A tyrosine sits on a helix of our target, offering a binder both a broad aromatic ring and groups that can form hydrogen bonds. The target is a YbjN domain-containing protein from Spirulina, and facing it is an 82-residue minibinder.

Here is the target: MTLFDLVVETLKTDDWSFNIVEPGETIAFGITLDSGQFRCYFCVDDENDCIQLVTVMPAAAPAEKFAPLCEFICRANYGLPLGGLAIDLTDGEMQYKTSISLHDVPANMNMIRNLMYPNFTMVDLYFPALMKIVYGDVDPETMMAIIDQQLEDEDDEDEDDDFLNDHFSPHDLN

And here is the starting binder: RVLRPLTKEEIEQAKEILKRAGLEPKDIKEGDTVHLKIIKGEEINYQSVKVDENGEFDFQPVSDEEAEELEKSKSVLTIPLN

Modelled complex:
Amino acid sequence: MTLFDLVVETLKTDDWSFNIVEPGETIAFGITLDSGQFRCYFCVDDENDCIQLVTVMPAAAPAEKFAPLCEFICRANYGLPLGGLAIDLTDGEMQYKTSISLHDVPANMNMIRNLMYPNFTMVDLYFPALMKIVYGDVDPETMMAIIDQQLEDEDDEDEDDDFLNDHFSPHDLN
Amino acid sequence: RVLRPLTKEEIEQAKEILKRAGLEPKDIKEGDTVHLKIIKGEEINYQSVKVDENGEFDFQPVSDEEAEELEKSKSVLTIPLN
């Protein structure tokens, strides 16, 4: 089974609708996230045993915003453990990319899922930030601080989820 | 394509979508315009969005000439409506 075939089988198994754009190389699909709708591309290189997932932001940046966006992307990428933001300075297209190298590694469907879900999670976090810089003229350092605060608040919500588990314990054994 | 005003329900749906995409009226500089590509089924409707004197989003259809230019632009935010 090629890596391309593995991506196709993972998408079928998980009930994704997709189109093969270039047989053996490129698969396209769309996703609806909380922050919007996005075009996604799996780019498979079976010769070099690598897979990349690209999620394209549904608006390109105008040239006058390139400098603040490059600063923001640099700040955001510095701390990212998986994938990163990119901007094409020829046309302002922005992307989030996750990738994996599988040279001499037996690959499985969970590796494909691990390219997908962290990508989508980060897109939902960063796309609104990109839009505030593009249209709202928010300073990149200020926007990065807002993102950092949002990440801290999400960690606190995980602790609060334990509160709900306490709610189910007390009444069952009498 | 169809260049028409949004209905009241479409305006409320578009406002919610813009908010989820990170854009509220306070986020738009006075004098700036956001261009939207509104997709509803097979209907495509291009809108310009500004902030009015009351601090609210004002949605206006673009002209046919503007729509032709926006079809070539990547700086248009695409919004699906139900």

Every structure and binding effect I describe is a model's prediction, and none is an experimental finding. A script chooses the mutations, and each mutant is built on and compared with the best design so far, which I'll call the incumbent.

We begin with L23->Y. This leucine lies in a binder loop, resting against the target's M131 and that tyrosine, Y135. If I had to sum up the prediction in two words, they'd be much worse. The binder no longer has a reliable placement, so there are no new contacts to inspect. My inference is that a space suited to leucine cannot take a longer, rigid ring with a polar tip.

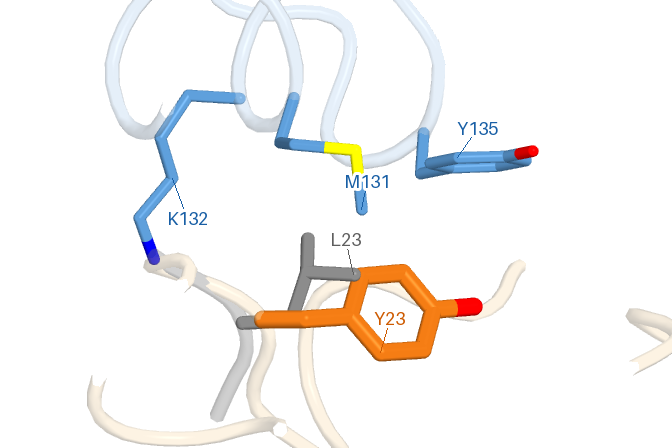
L23->Y, with the old side chain in gray, the new one in orange, and target residues M131, K132 and Y135 in blue. Each close-up shows one of several predicted models, with close polar atoms joined by dashes; the discussion ignores those that don't recur across predictions.

Next, G22->I comes with P80->T. The loop glycine hydrogen-bonds through its backbone to the target's K132, and the proline, in strand 4, leans on the target's Q37. Summary for this pair: a large predicted setback. Again the complex cannot be modelled with confidence. Branched isoleucine may forbid a backbone shape that glycine allows, but I can't separate the two mutations.

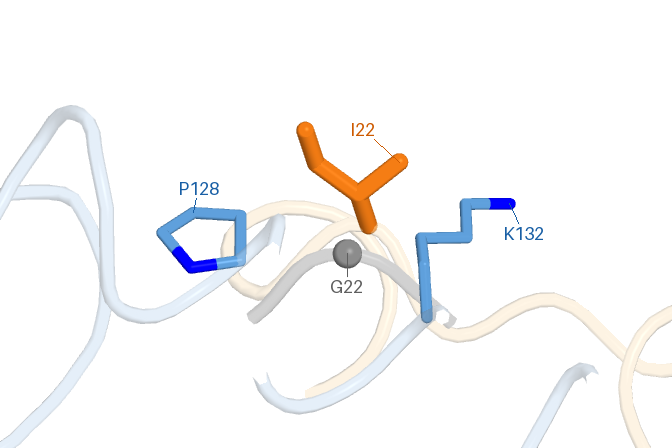
G22->I beside target residues P128 and K132.

Now take V34->I with P80->V. The binder's V34, in strand 1, touches the target's Y135, and the proline again starts against the target's Q37. Evaluated for predicted binding, the pair gets a favorable call and becomes the incumbent. Both new side chains keep those partners. Elsewhere, binder T78 gains a backbone-to-backbone hydrogen bond with target P58, while binder S75 loses its bond to the backbone of target A60. Removing proline may let the strand settle against the target, or isoleucine may cover the tyrosine better.

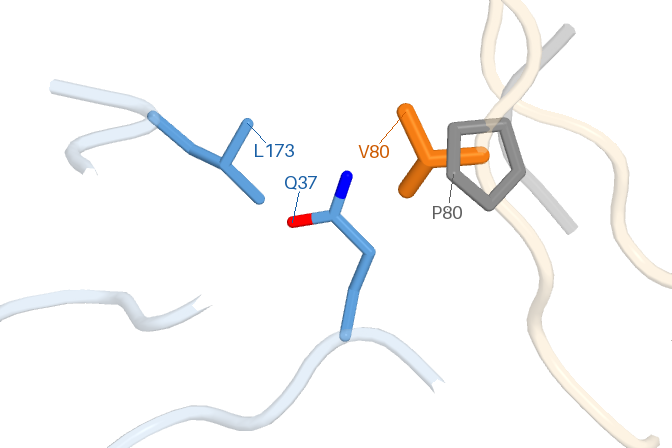
P80->V with target residues Q37 and L173.

Over in the binder's first helix, we try R20->Y and A21->S. The arginine currently lies against the target's D34, and the alanine against its F127. The modelled effect on binding is detrimental. The new tyrosine only grazes target D34, S35 and P128, and the serine hydrogen-bonds to the backbone of that same S35. Trading a nonpolar contact for a polar one may be a poor bargain here, though either mutation could be responsible.

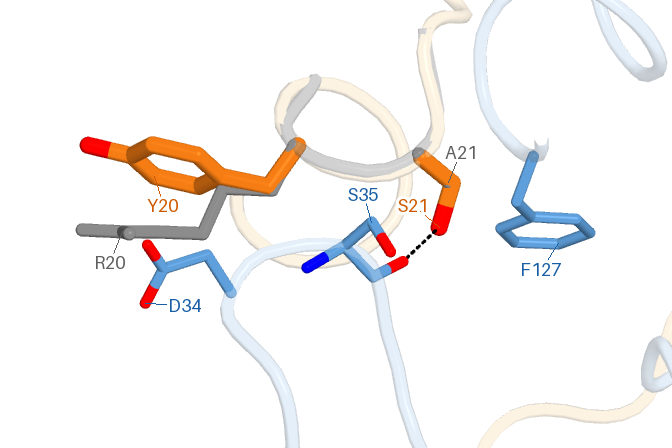
A21->S and R20->Y near target residues D34, S35 and F127.

Consider two loop mutations, E30->K and S75->N. The glutamate has no lasting contact with the target, while the serine's backbone hydrogen-bonds to target Y135. In a word, the prediction is better, and both are carried forward. The lysine finds no steady partner either, and the asparagine gives up the hydrogen bond to rest on target P62. That packing may help, but so might the charge reversal, acting at a distance on an acidic target.

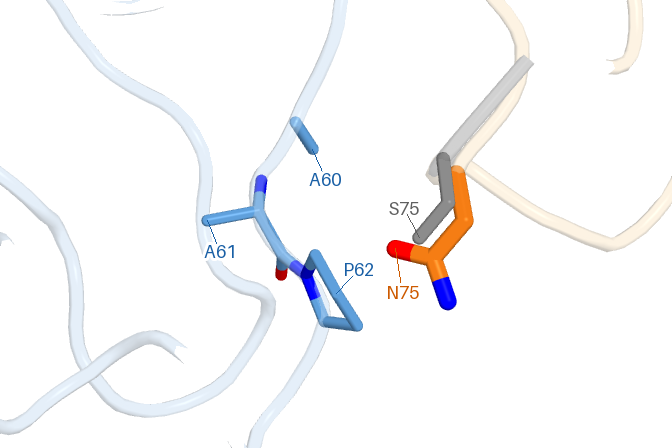
S75->N alongside target residues A60, A61 and P62.

What about A21->L, enlarging the alanine that meets the target's F127? Summary for this mutation: a major setback in predicted binding. Leucine reaches target S35, F127 and P128, and binder L23 now touches target K132. But binder D27 loses its salt bridge to that lysine, and binder L77 comes off target P58. I suspect the extra bulk wedges the surfaces out of register, so local gains cost contacts farther away.

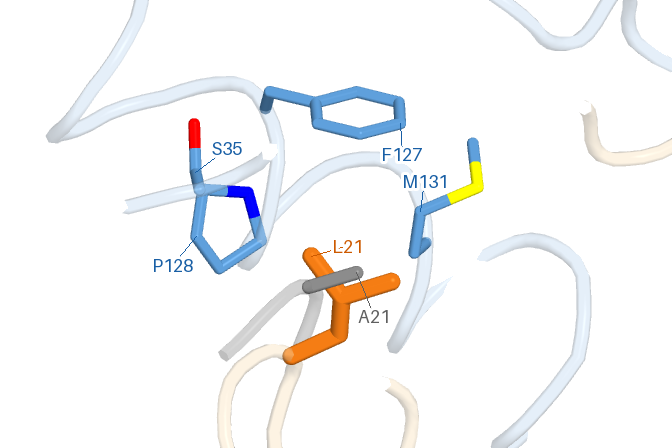
A21->L among target residues S35, F127, P128 and M131.

The next mutant combines A21->F with I34->L, at positions touching the target's F127 and Y135 respectively. On computed binding, the call is strongly unfavorable. No trustworthy arrangement of the complex emerges. Crowding at binder position 21 would agree with what leucine does there, although the reshaped side chain at 34 may contribute.

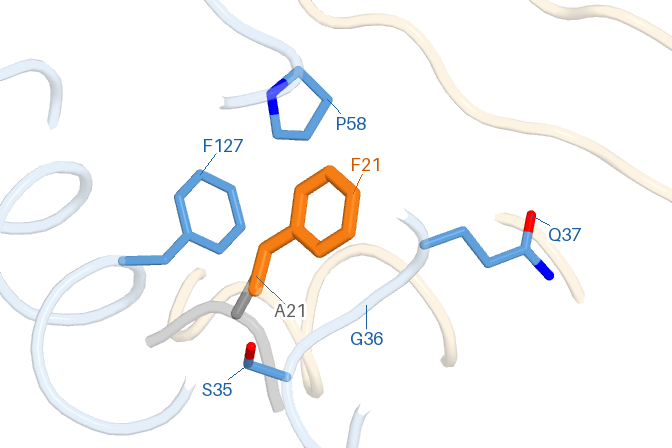
A21->F with target residues S35, G36, Q37, P58 and F127.

D32->T changes a loop aspartate that has no consistent partner on the target. The predicted effect is favorable, giving us a new incumbent. Threonine settles against target Y135 as binder I28 leaves it. Binder K29 also gains a backbone-to-backbone hydrogen bond with that tyrosine and contact with target G136. A neutral side chain with a methyl group plausibly suits the ring better than a carboxylate, letting the loop reseat itself.

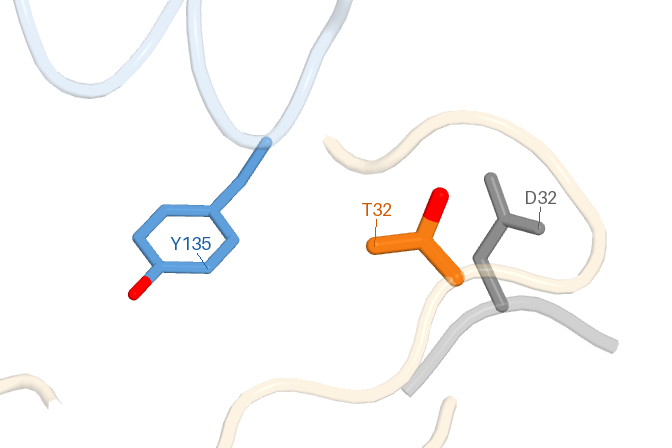
D32->T next to target residue Y135.

Now comes K29->H. Besides that backbone bond, the lysine lies against target G136 and D137 and forms a salt bridge with the latter. If I had to give the prediction one word, it'd be neutral, so the incumbent stays. Histidine loses the salt bridge and keeps the rest, suggesting that the charge pair is dispensable.

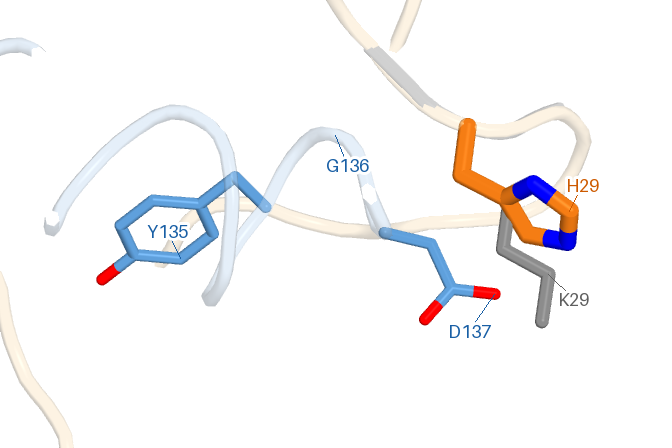
K29->H with target residues Y135, G136 and D137.

Let's pair R20->I with K74->Q. By now the arginine only brushes target D34, S35 and P128. The loop lysine shares a backbone hydrogen bond with target A60, rests on target D91, and forms salt bridges to both D91 and nearby E93. Summary for the pair: a predicted setback. Isoleucine contacts target S35, while glutamine hardly reaches target A60 and D91. Loosening that loop could be the cost, but so could removing positive charge at binder position 20.

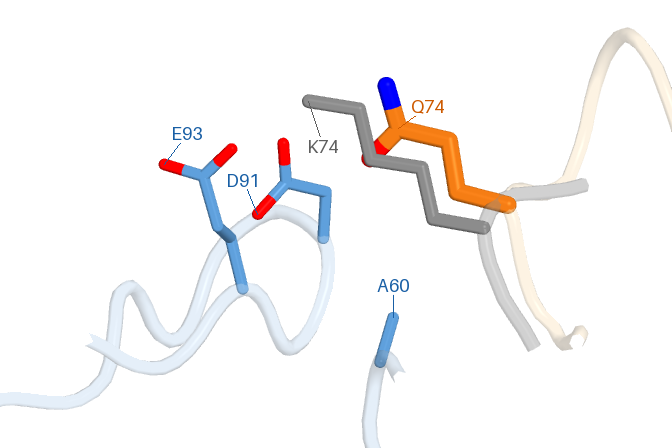
K74->Q near target residues A60, D91 and E93.

T78->L alters the strand residue whose backbone pairs with that of the target's P58. Evaluated for its expected effect on binding, it comes out neutral and is not kept. Leucine makes the same hydrogen bond, presumably because a main-chain contact asks little of the side chain.

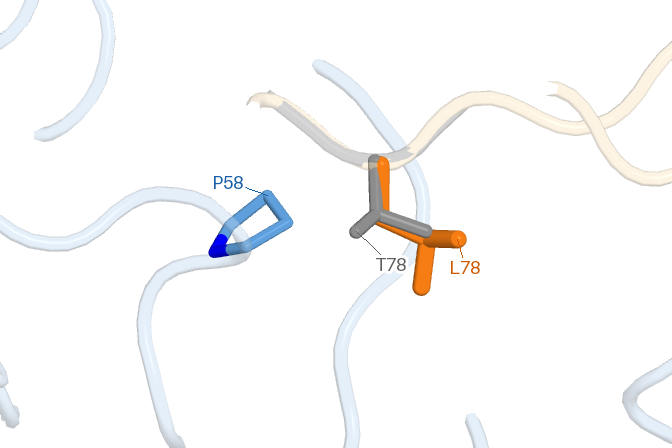
T78->L beside target residue P58.

Here K29->H returns, together with A21->G. The alanine touches target F127, and the lysine engages target Y135, G136 and D137. The computed effect on binding is neutral, and the incumbent stands. Histidine again sheds only the salt bridge, while glycine exchanges the ring contact for a backbone-to-backbone hydrogen bond with target S35. Binder position 21 seems to tolerate shrinking much better than growing.

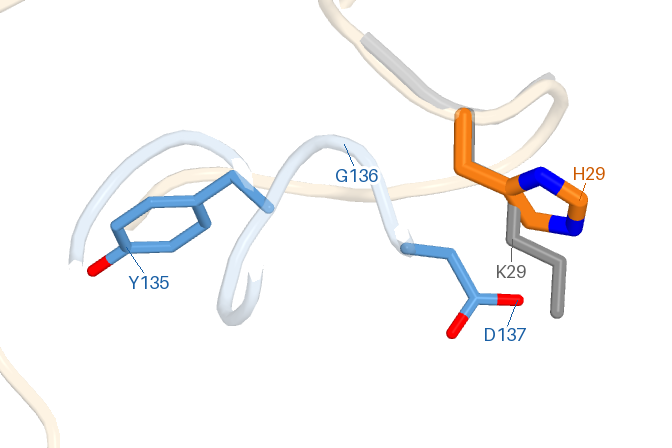
K29->H shown against target residues Y135, G136 and D137.

Then we have K74->L with L77->N. The lysine engages target A60, D91 and E93, and the leucine, in strand 4, covers target P58 and A59. My one word for this prediction is worse. The new leucine keeps the backbone bond and packing but cannot form salt bridges. The asparagine leaves target P58, stays on A59, and touches and hydrogen-bonds to target Y135. That bond may not repay the lost hydrophobic cover, though the two mutations aren't tested apart.

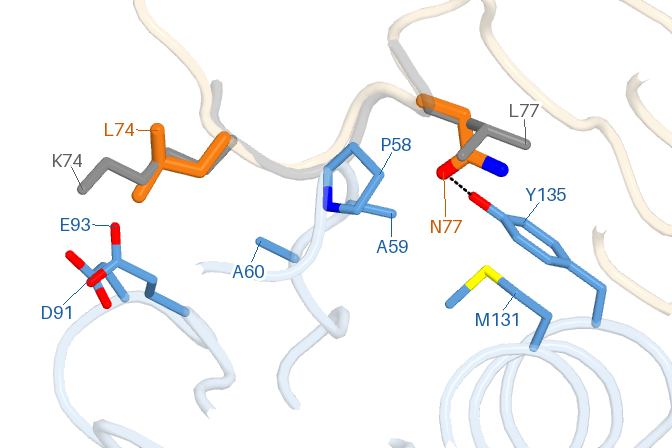
L77->N and K74->L amid target residues P58, A59, A60, D91, E93 and Y135.

G22->Y replaces the glycine whose backbone bonds to the target's K132. Summary for this one: a modelled setback. Tyrosine lies on target P128, and the hydrogen bond is gone. Binder T78 gains packing against target P58, but binder K74 loses its backbone bond to target A60, its packing on D91 and its bridge to E93. As with isoleucine, a side chain here may distort the loop, in this case shifting distant contacts.

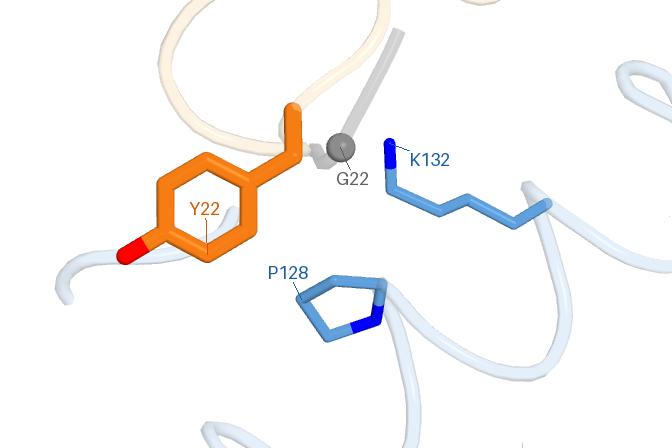
G22->Y near target residues P128 and K132.

Now try K74->R with V80->A. The lysine starts with its target partners A60, D91 and E93, and the valine sits against target Q37. For predicted binding, the call is neutral, and we keep the incumbent. Arginine merely skims target A60, and alanine scarcely reaches target Q37. The contacts don't explain why losing so much costs so little.

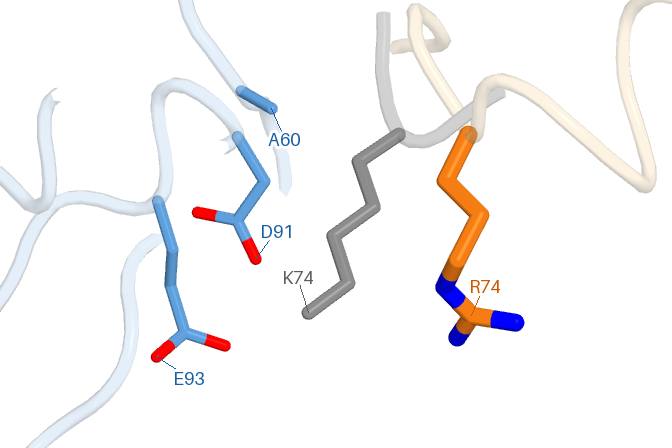
K74->R with target residues A60, D91 and E93.

K74->S with V80->A starts from those same contacts. The expected effect on binding is neutral, so neither is adopted. Serine keeps the backbone bond to target A60 and hydrogen-bonds to the backbone of target D91, while alanine again makes only glancing contact with target Q37. I infer that the lysine's salt bridges are not essential, which shifts some suspicion to the companion mutations in the glutamine and leucine mutants.

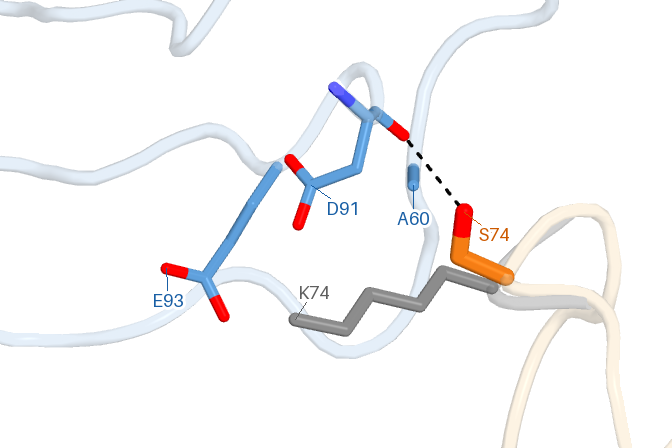
K74->S with target residues A60, D91 and E93.

R20->K swaps one positive side chain for another, where arginine lightly touches target D34, S35 and P128. In a word, the prediction is neutral, and arginine stays. Lysine makes the same faint contacts, so it probably serves equally well at this edge of the interface.

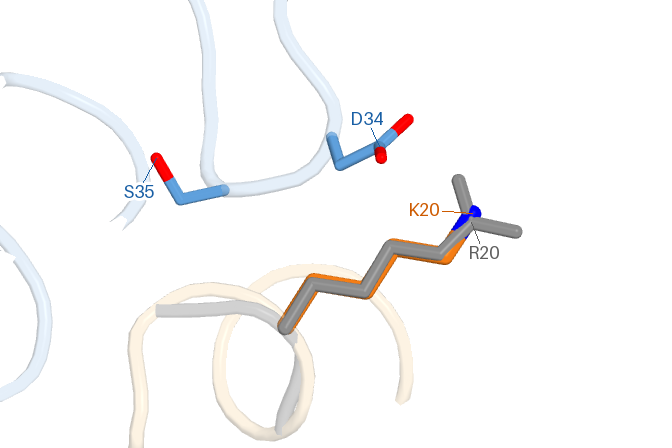
R20->K beside target residues D34 and S35.

The best design, then, carries V34->I, P80->V, E30->K, S75->N and D32->T. It is predicted to be far better than the starting binder, and its interface is modelled with confidence.

Here is its sequence: RVLRPLTKEEIEQAKEILKRAGLEPKDIKKGTTIHLKIIKGEEINYQSVKVDENGEFDFQPVSDEEAEELEKSKNVLTIVLN

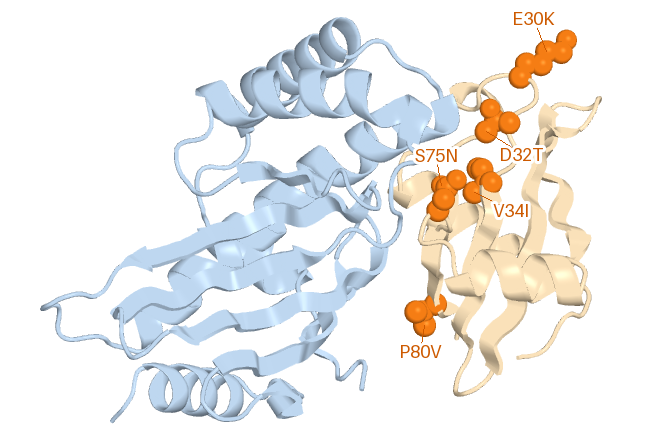
The whole final complex, with the target in pale blue, the binder in pale orange, and side chains that differ from the start as orange spheres.

So what does this target want? The predictions favor surrounding its Y135 with modest, uncharged side chains: binder L23, which also meets target M131, along with T32 and I34. The backbone of binder K29 bonds to the same tyrosine, and binder D27 pairs with target K132. Near target F127 they favor very small residues, with alanine or glycine at binder position 21 and glycine at 22.

Along the target loop from P58 to P62, the favored design makes backbone hydrogen bonds from binder positions 74 and 78, where the side chains have some freedom, and packs with N75 and hydrophobic L77. Binder V80 meets target Q37, though alanine appears tolerated. The salt bridges from binder positions 29 and 74 look optional.

Above all, the predictions argue against added bulk at binder positions 21, 22 and 23. More tentatively, because the evidence comes from paired mutations, they discourage making position 77 polar or giving up the positive residue at 20.